# Fitting an Antibody to an Acidic Surface

Carboxylates are comfortable in water, and a binder that covers them must make up for the water it displaces. That is the problem posed by this site on a DUF982 domain-containing protein, where aspartates and glutamates crowd beside a small hydrophobic patch.

The target: MSERTFEIPVFVRAAEGLIQEIACLEDACDFLDEWPKHRRGVIYETAKRACHRAFDGLMTLKAARDAFAGFARSARILEDVSTAVPWVAGKAGETGGVAA

The starting antibody Fv: VH: EVQLVQSGAEVKKPGSSVKVSCKASGGSFSKYLFSWVRQAPGQGLEWMGVINPIKGRINYAQKFQGRVTITADESTSTAYMELSSLRSEDTAVYYCARADVNNGAFESWGQGTLVTVSS VL: NFMLTQPHSVSESPGKTVTISCTRSSGSIRFHRLQWYQQRPGSAPTTVIYENTKRPSGVPDRFSGSIDSSSNSASLTISGLKTEDEADYYCQSYHRSRLYFVFGGGTKLTVL

Predicted structure:
Amino acid sequence: MSERTFEIPVFVRAAEGLIQEIACLEDACDFLDEWPKHRRGVIYETAKRACHRAFDGLMTLKAARDAFAGFARSARILEDVSTAVPWVAGKAGETGGVAA
Amino acid sequence: EVQLVQSGAEVKKPGSSVKVSCKASGGSFSKYLFSWVRQAPGQGLEWMGVINPIKGRINYAQKFQGRVTITADESTSTAYMELSSLRSEDTAVYYCARADVNNGAFESWGQGTLVTVSS
Amino acid sequence: NFMLTQPHSVSESPGKTVTISCTRSSGSIRFHRLQWYQQRPGSAPTTVIYENTKRPSGVPDRFSGSIDSSSNSASLTISGLKTEDEADYYCQSYHRSRLYFVFGGGTKLTVL
Repeated sequence: MSERTFEIPVFVRAAEGLIQEIACLEDACDFLDEWPKHRRGVIYETAKRACHRAFDGLMTLKAARDAFAGFARSARILEDVSTAVPWVAGKAGETGGVAA
Repeated sequence: EVQLVQSGAEVKKPGSSVKVSCKASGGSFSKYLFSWVRQAPGQGLEWMGVINPIKGRINYAQKFQGRVTITADESTSTAYMELSSLRSEDTAVYYCARADVNNGAFESWGQGTLVTVSS
Repeated sequence: NFMLTQPHSVSESPGKTVTISCTRSSGSIRFHRLQWYQQRPGSAPTTVIYENTKRPSGVPDRFSGSIDSSSNSASLTISGLKTEDEADYYCQSYHRSRLYFVFGGGTKLTVL
């Protein structure tokens, strides 16, 4: 496990409609780097800055995780953890929204 | 130390398929990623695809999508890569490599399997 | 998706220092883990640097890795060059959540 692992992952809907697990700062940064440039507003920038500050030890992992979740919510891609396993019903034996 | 032992060299005709095996020993099989990476003569390393056996997750490089199938058999600690519709351009050494799930470093590499596709 | 770009070849004399660059096309290299591999002719690659700067056991401390955020690049530095260092060198990065790997094109190091 990475030393930058979130206590609770954030689950998001990827562009392909698959559920993607964001389990650490690196995952969050990867996702933000791939986010479309024309959809990068103030909430996106706040999440990016929070993740960068957490990387520098200037903000807690929990605060960065929550900022990322706020971005995911505002982008309407946040998945409810209690229903995060819908991928299992349709995805046994296939690639899914489960992190590496 | 983990050892990855691959199946032997193969000579194949165009249009056929090849299946290369990679047996892991000396460590937990299901806690790692297993990637296949090939190298054509005089060329660089080319990532083909990966399997996470414990999560059941597979992903393929776009170039090989539709031609490559990667599987794993946890009971024998063996990963497999099958490449179909072979062409002369598929002549290469095929490596399996075991990666850490967090940092993606290929900590162990198999010895390589030369696959020659000749007309 | 991103690319990793390396010079095709570098050369330097024994005893000198060489630096091999690896430039990331998108996303900040600072926040992603990058590895370096050495491959001698006829052999499988071996790891010389992982997680940007760390050396596996058995790799001499004359091999070092670094990151430069301003150029968005990583560097492998080999000091005290030996003829046995003549090899191909590859950088590699990994997208954990989407589960894919990227290799640089490789750099042939010649020790003259």

Every structure and binding effect here is computed rather than measured. Numbering is sequential along each chain, and antibody residues are marked heavy or light.

## Trial 1

Q: Light Phe31 rests against target Cys29, His52 and Phe55, and light His32 hydrogen-bonds to target Asp30 and Asp33. Is changing phenylalanine 31 to leucine and histidine 32 to glutamine a good idea or a bad one?

A: Neither, really. Predicted binding holds steady, and neither substitution is kept. Leucine covers the same patch, suggesting the ring is dispensable, while glutamine bonds only to target Asp30.

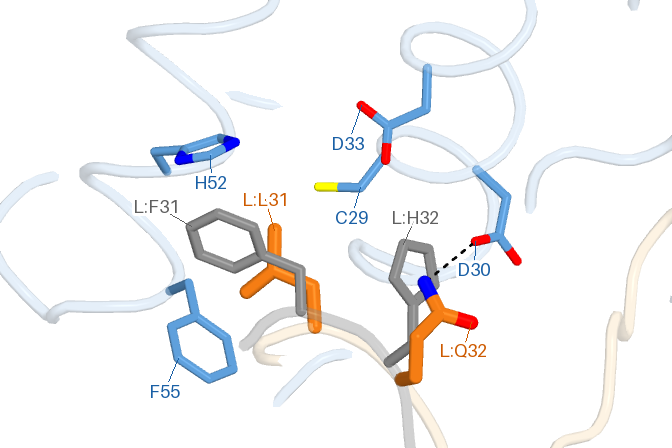
Light phenylalanine 31 to leucine and histidine 32 to glutamine, with old side chains gray, new ones orange, and target residues including Asp30 and Phe55 blue. Only one of the repeated predictions is pictured each time, with dashes for its possible hydrogen bonds; the text goes by what most predictions agree on, which may be fewer bonds.

## Trial 2

Q: Heavy Ile58 grazes target Thr95. Does isoleucine 58 to phenylalanine reduce affinity?

A: No, modelled affinity seems steady, and the starting design stays. The pose shifts, and the ring finds no lasting contact.

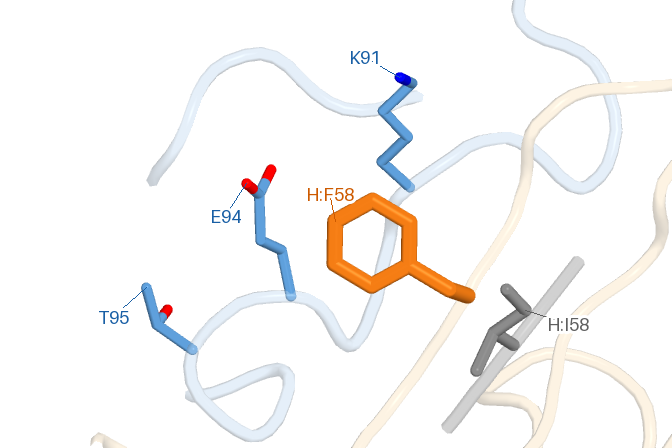
Heavy isoleucine 58 to phenylalanine, with target Glu94 and Thr95.

## Trial 3

Q: Light Arg96 lies against target Asp27 in a salt bridge. Does arginine 96 to tyrosine damage binding?

A: It does; predicted binding suffers. No reliable pose emerges, plausibly because neutral tyrosine cannot replace the charge pair.

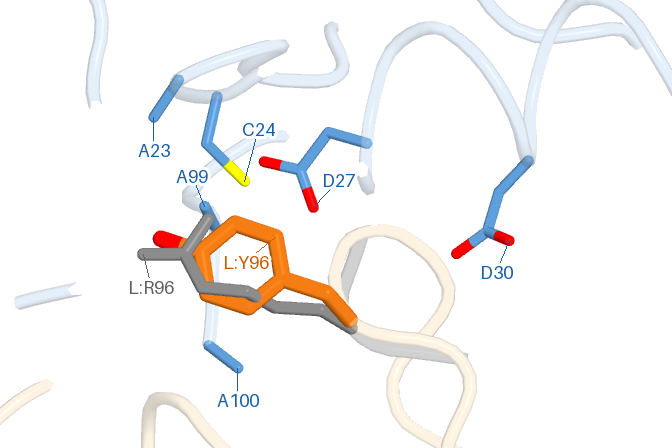
Light arginine 96 to tyrosine, overlaid on the earlier pose, with target Asp27 and Asp30.

## Trial 4

Q: Light Arg30 and Arg98 form salt bridges with target Asp56 and Glu34, respectively. Arginine 30 to serine plus arginine 98 to lysine: good idea or bad?

A: Bad idea; computed binding drops, and the antibody's placement is uncertain. Serine removes a charge and lysine shortens the reach, so either could be responsible.

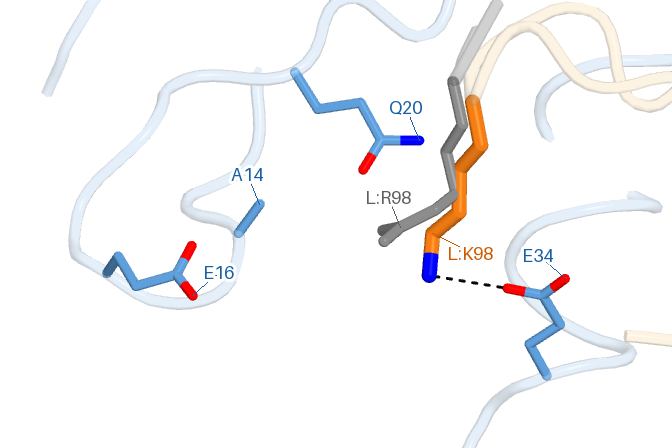
Light arginine 98 to lysine, with target Gln20 and Glu34.

## Trial 5

Q: Heavy Leu33 just reaches target Ala100. Does leucine 33 to methionine lower affinity?

A: No, predicted affinity seems unchanged, and leucine stays. Methionine makes no stable contact, but there was probably little to lose.

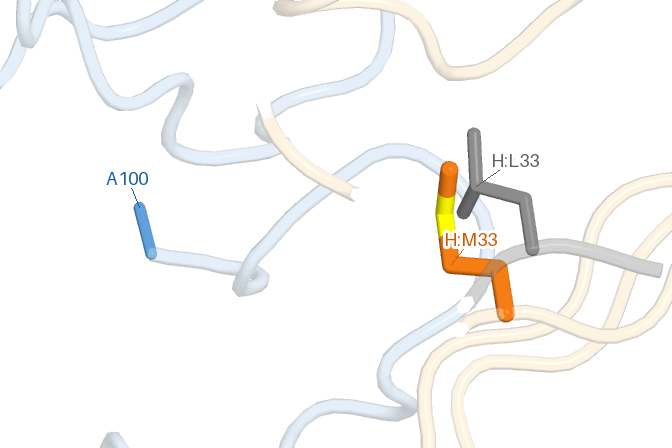
Heavy leucine 33 to methionine, with target Ala100.

## Trial 6

Q: Light His32 hydrogen-bonds to target Asp30 and Asp33, and light His95 to target Glu34. Does changing histidine 32 to lysine and histidine 95 to glutamine harm binding?

A: It doesn't; predicted binding improves greatly, making this the best design so far. Lysine forms salt bridges with both aspartates, and glutamine keeps the bond to the glutamate. In the shifted pose, light Arg33 pairs with target Asp27, while target Glu34 gains a backbone hydrogen bond from light Asn1 and loses its bond to light Tyr100. A full positive charge probably suits these acids better than mostly neutral histidine, though neither substitution is tested alone.

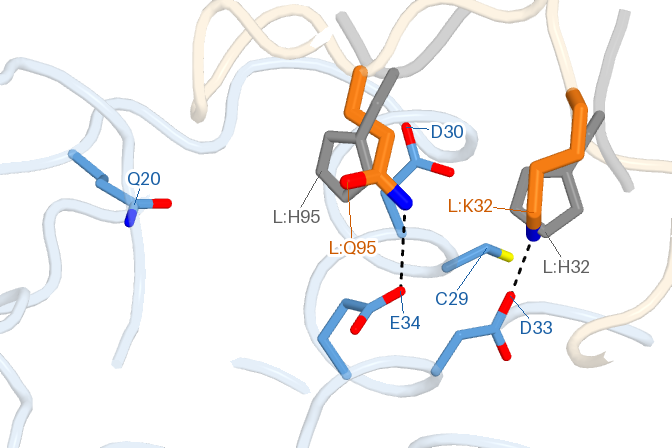
Light histidine 32 to lysine and histidine 95 to glutamine, with target Asp30, Asp33 and Glu34.

## Trial 7

Q: Heavy Arg57 skims target Gly97, while light Arg33 leans on target Glu26 and pairs with Asp27. Is arginine 57 to leucine with arginine 33 to histidine a good move or a bad one?

A: A bad one; modelled binding falls sharply. Leucine settles against target Ala89, histidine loses the salt bridge, and light Asn1 and Ser97 lose hydrogen bonds as the pose moves. Removing positive charge is a likely cause.

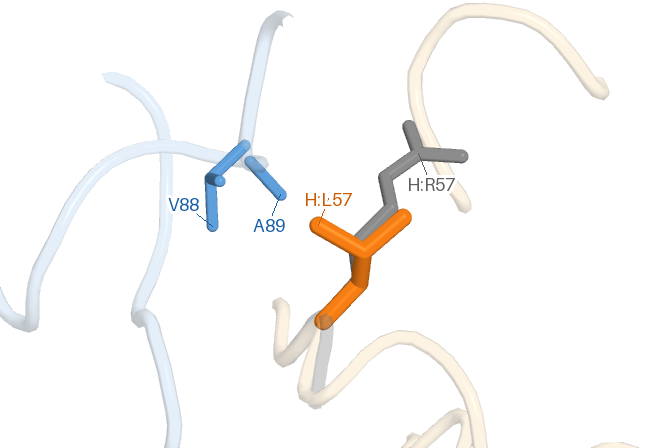
Heavy arginine 57 to leucine, the old binder overlaid on the new pose, with target Val88 and Ala89.

## Trial 8

Q: Heavy Gly56 brushes target Gly90. Does glycine 56 to glutamine weaken affinity?

A: No, computed affinity seems level, and glycine stays. The pose shifts, but glutamine only grazes target Thr95, apparently adding little.

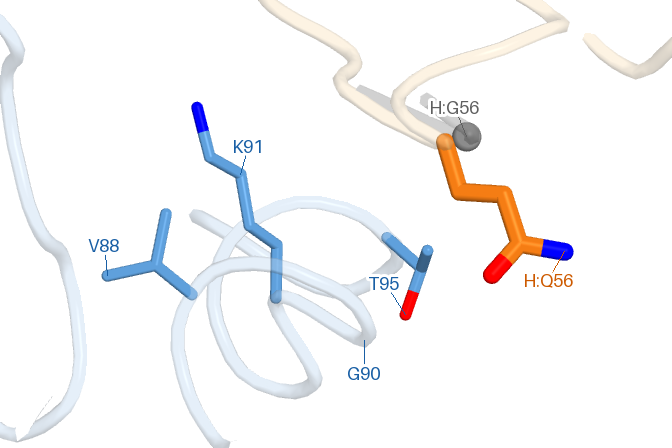
Heavy glycine 56 to glutamine, with target Gly90 and Thr95.

## Trial 9

Q: Light Arg98 makes a salt bridge with target Glu34. Does arginine 98 to leucine damage binding?

A: It does; binding is predicted to suffer. Leucine scarcely reaches target Gln20, and target Glu34 loses both the bridge and its bond to light Gln95, which probably explains the decline.

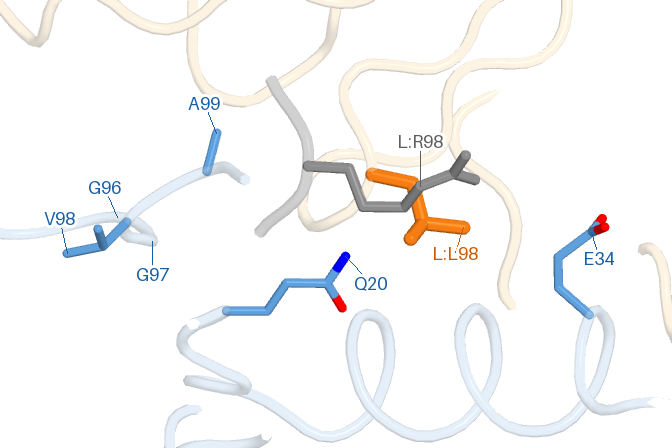
Light arginine 98 to leucine, with target Gln20 and Glu34.

## Trial 10

Q: Heavy Gly56 brushes target Gly90, and heavy Ile58 sits against target Ala92. Glycine 56 to histidine plus isoleucine 58 to lysine: good idea or bad?

A: Neither; predicted binding holds, and the pair is not kept. Histidine skims target residues 92 to 95. Lysine bonds to target Thr95 backbone to backbone, which makes no use of its charge.

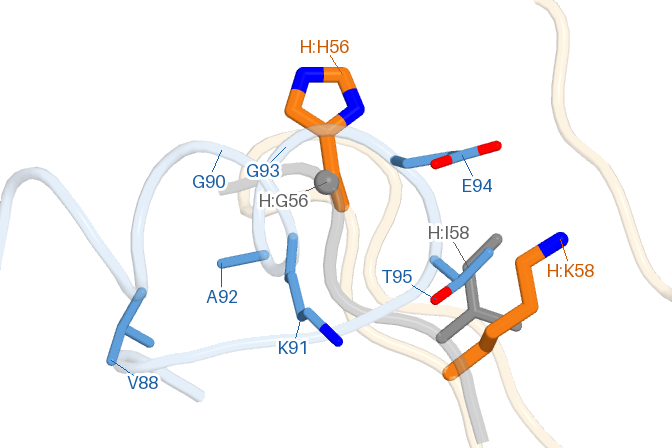
Heavy glycine 56 to histidine and isoleucine 58 to lysine, with target Ala92 and Thr95.

## Trial 11

Q: Light Gly27 lightly contacts target Asp33. Does glycine 27 to proline reduce affinity?

A: Yes, modelled affinity seems to fall steeply. Proline sits more snugly against that aspartate, so the contacts don't explain the loss. Its rigid backbone may strain the loop.

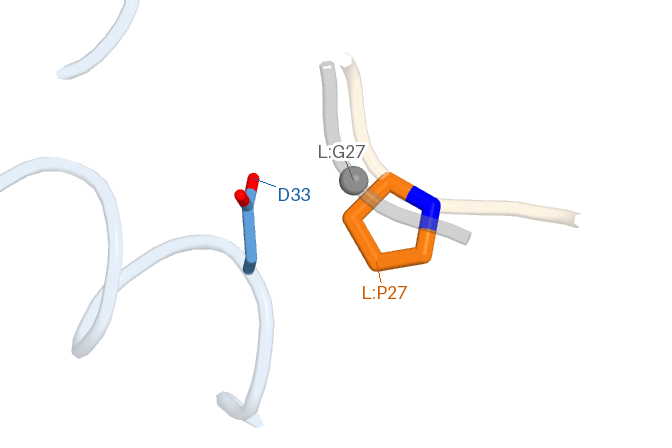
Light glycine 27 to proline, with target Asp33.

## Trial 12

Q: Heavy Asn59 and Asn103 graze target Gly96 and Met1, respectively. Does changing asparagine 59 to serine and asparagine 103 to leucine hurt binding?

A: It does; computed binding weakens. Neither new residue holds a contact. The cost may be indirect, since the shifted pose separates light Arg33 from target Asp27 and breaks light Ser97's bond to target Gln20.

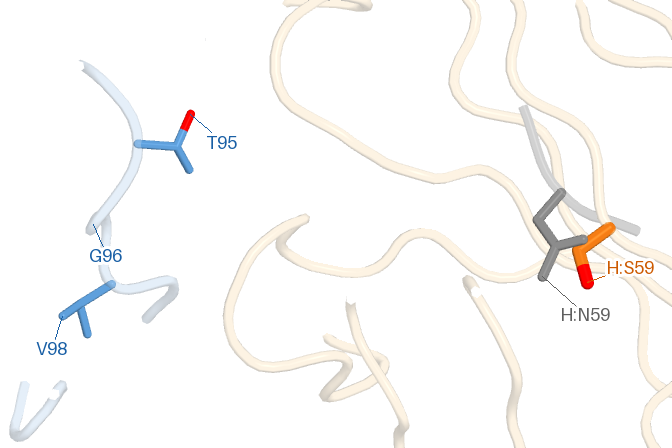
Heavy asparagine 59 to serine, with target Thr95 and Gly96.

## Trial 13

Q: Heavy Arg57 skims target Gly97, and light Arg98 pairs with target Glu34. Is arginine 57 to glutamine with arginine 98 to leucine good or bad for binding?

A: Bad; predicted binding drops. In a new pose, glutamine brushes target Ile19, and leucine lies against the glutamate without balancing its charge. Light Ser97 loses its hydrogen bond, and a new bridge from heavy Lys55 to target Glu21 apparently cannot compensate.

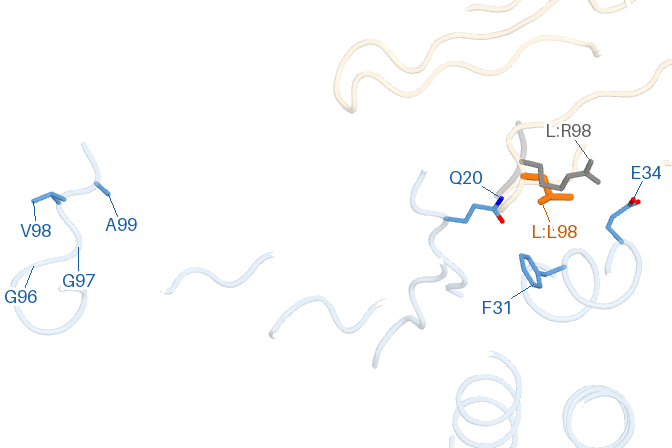
Light arginine 98 to leucine, with target Gln20, Phe31 and Glu34.

## Trial 14

Q: Light Arg30 forms a salt bridge with target Asp56. Does arginine 30 to asparagine lower affinity?

A: Yes, predicted affinity seems to plunge, leaving no dependable pose. Asparagine, like serine in trial 4, is short and neutral, suggesting this position needs reach and charge.

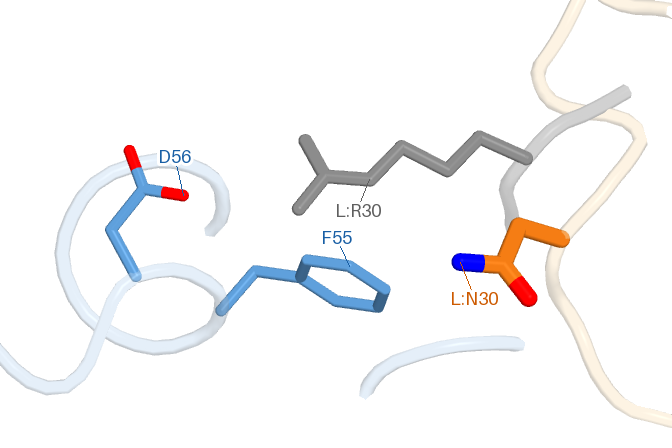
Light arginine 30 to asparagine, with target Phe55 and Asp56.

## Trial 15

Q: Heavy Ile58 rests on target Ala92, and light Arg33 engages target Glu26 and Asp27. Does isoleucine 58 to valine with arginine 33 to proline damage binding?

A: It does; modelled binding suffers badly. Both positions lose contact, and light Asn1 and Ser97 lose hydrogen bonds as the pose moves. Heavy position 58 tolerates other substitutions, so the proline is the likelier cause.

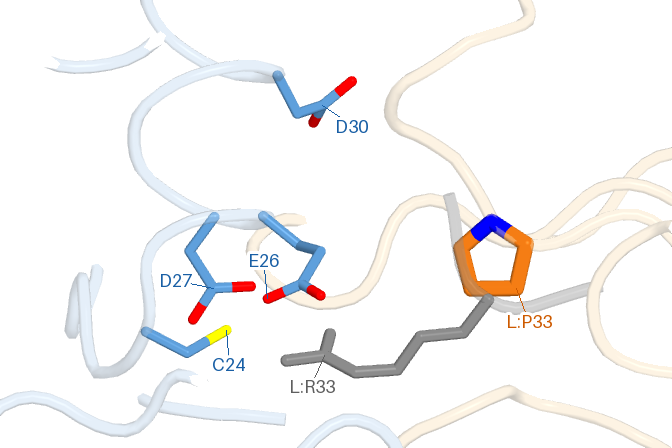
Light arginine 33 to proline, with target Glu26 and Asp27.

## Trial 16

Q: Light Ser97 hydrogen-bonds to target Gln20. Serine 97 to alanine: good idea or bad?

A: Good idea; predicted affinity rises, and this becomes the best design so far. The pose adjusts, and alanine nestles against that glutamine. Perhaps the hydrogen bond never repaid the cost of stripping water from serine's hydroxyl.

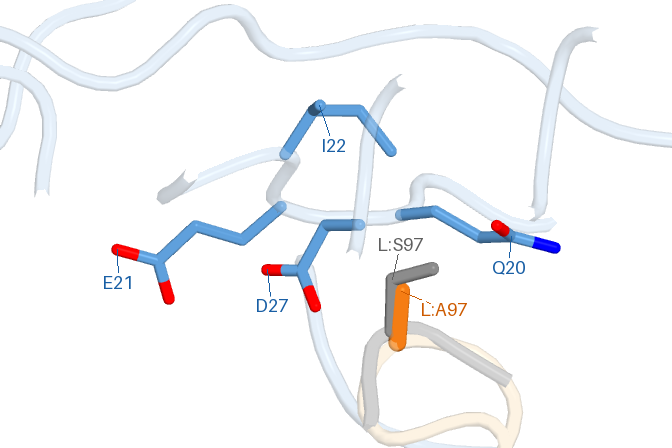
Light serine 97 to alanine, with target Gln20 and Ile22.

## Trial 17

Q: Light Leu34 has no lasting contact with the target. Does leucine 34 to isoleucine reduce affinity?

A: No, computed affinity seems steady, probably because isoleucine also stays out of the interface. Leucine is retained.

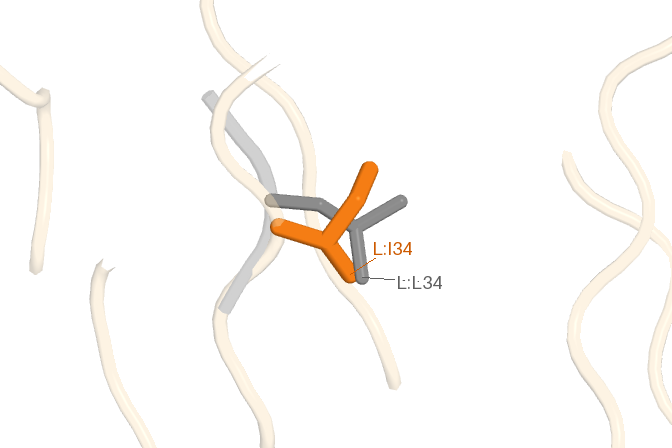
Light leucine 34 to isoleucine, with no target residue close enough to draw.

## What this target wants

The best design overall carries three light-chain substitutions: histidine 32 to lysine, histidine 95 to glutamine and serine 97 to alanine. It is predicted to bind far better than the start, with moderate confidence in the modelled interface.

Its sequence: VH: EVQLVQSGAEVKKPGSSVKVSCKASGGSFSKYLFSWVRQAPGQGLEWMGVINPIKGRINYAQKFQGRVTITADESTSTAYMELSSLRSEDTAVYYCARADVNNGAFESWGQGTLVTVSS VL: NFMLTQPHSVSESPGKTVTISCTRSSGSIRFKRLQWYQQRPGSAPTTVIYENTKRPSGVPDRFSGSIDSSSNSASLTISGLKTEDEADYYCQSYQRARLYFVFGGGTKLTVL

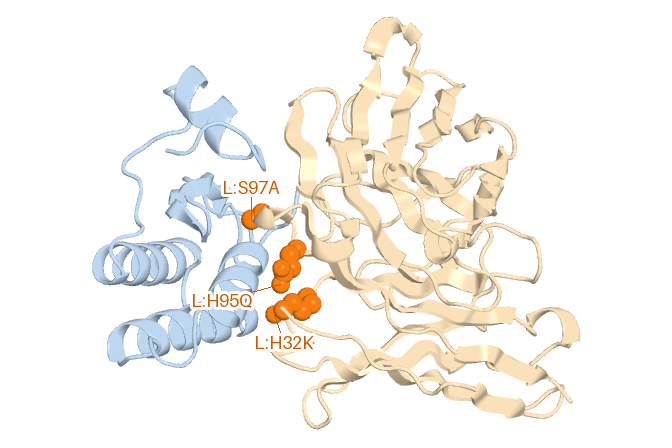
The final complex, with the target pale blue, the binder pale orange and the substituted side chains as orange spheres.

The predictions favor long, positive side chains on the light-chain loops. Light Arg30 meets target Asp56, light Lys32 target Asp30 and Asp33, light Arg33 target Glu26 and Asp27, light Arg96 target Asp27, and light Arg98 target Glu34.

Around those charges, they favor a hydrophobic residue at light 31 against target Cys29, His52 and Phe55, a hydrogen-bonding residue at light 95 for target Glu34, and a small nonpolar one at light 97 beside target Gln20.

They argue against neutralizing those light-chain arginines or putting proline in the first light loop. None of the trials with heavy-chain substitutions brings a predicted gain, and even peripheral changes can move the pose enough to break light-chain contacts.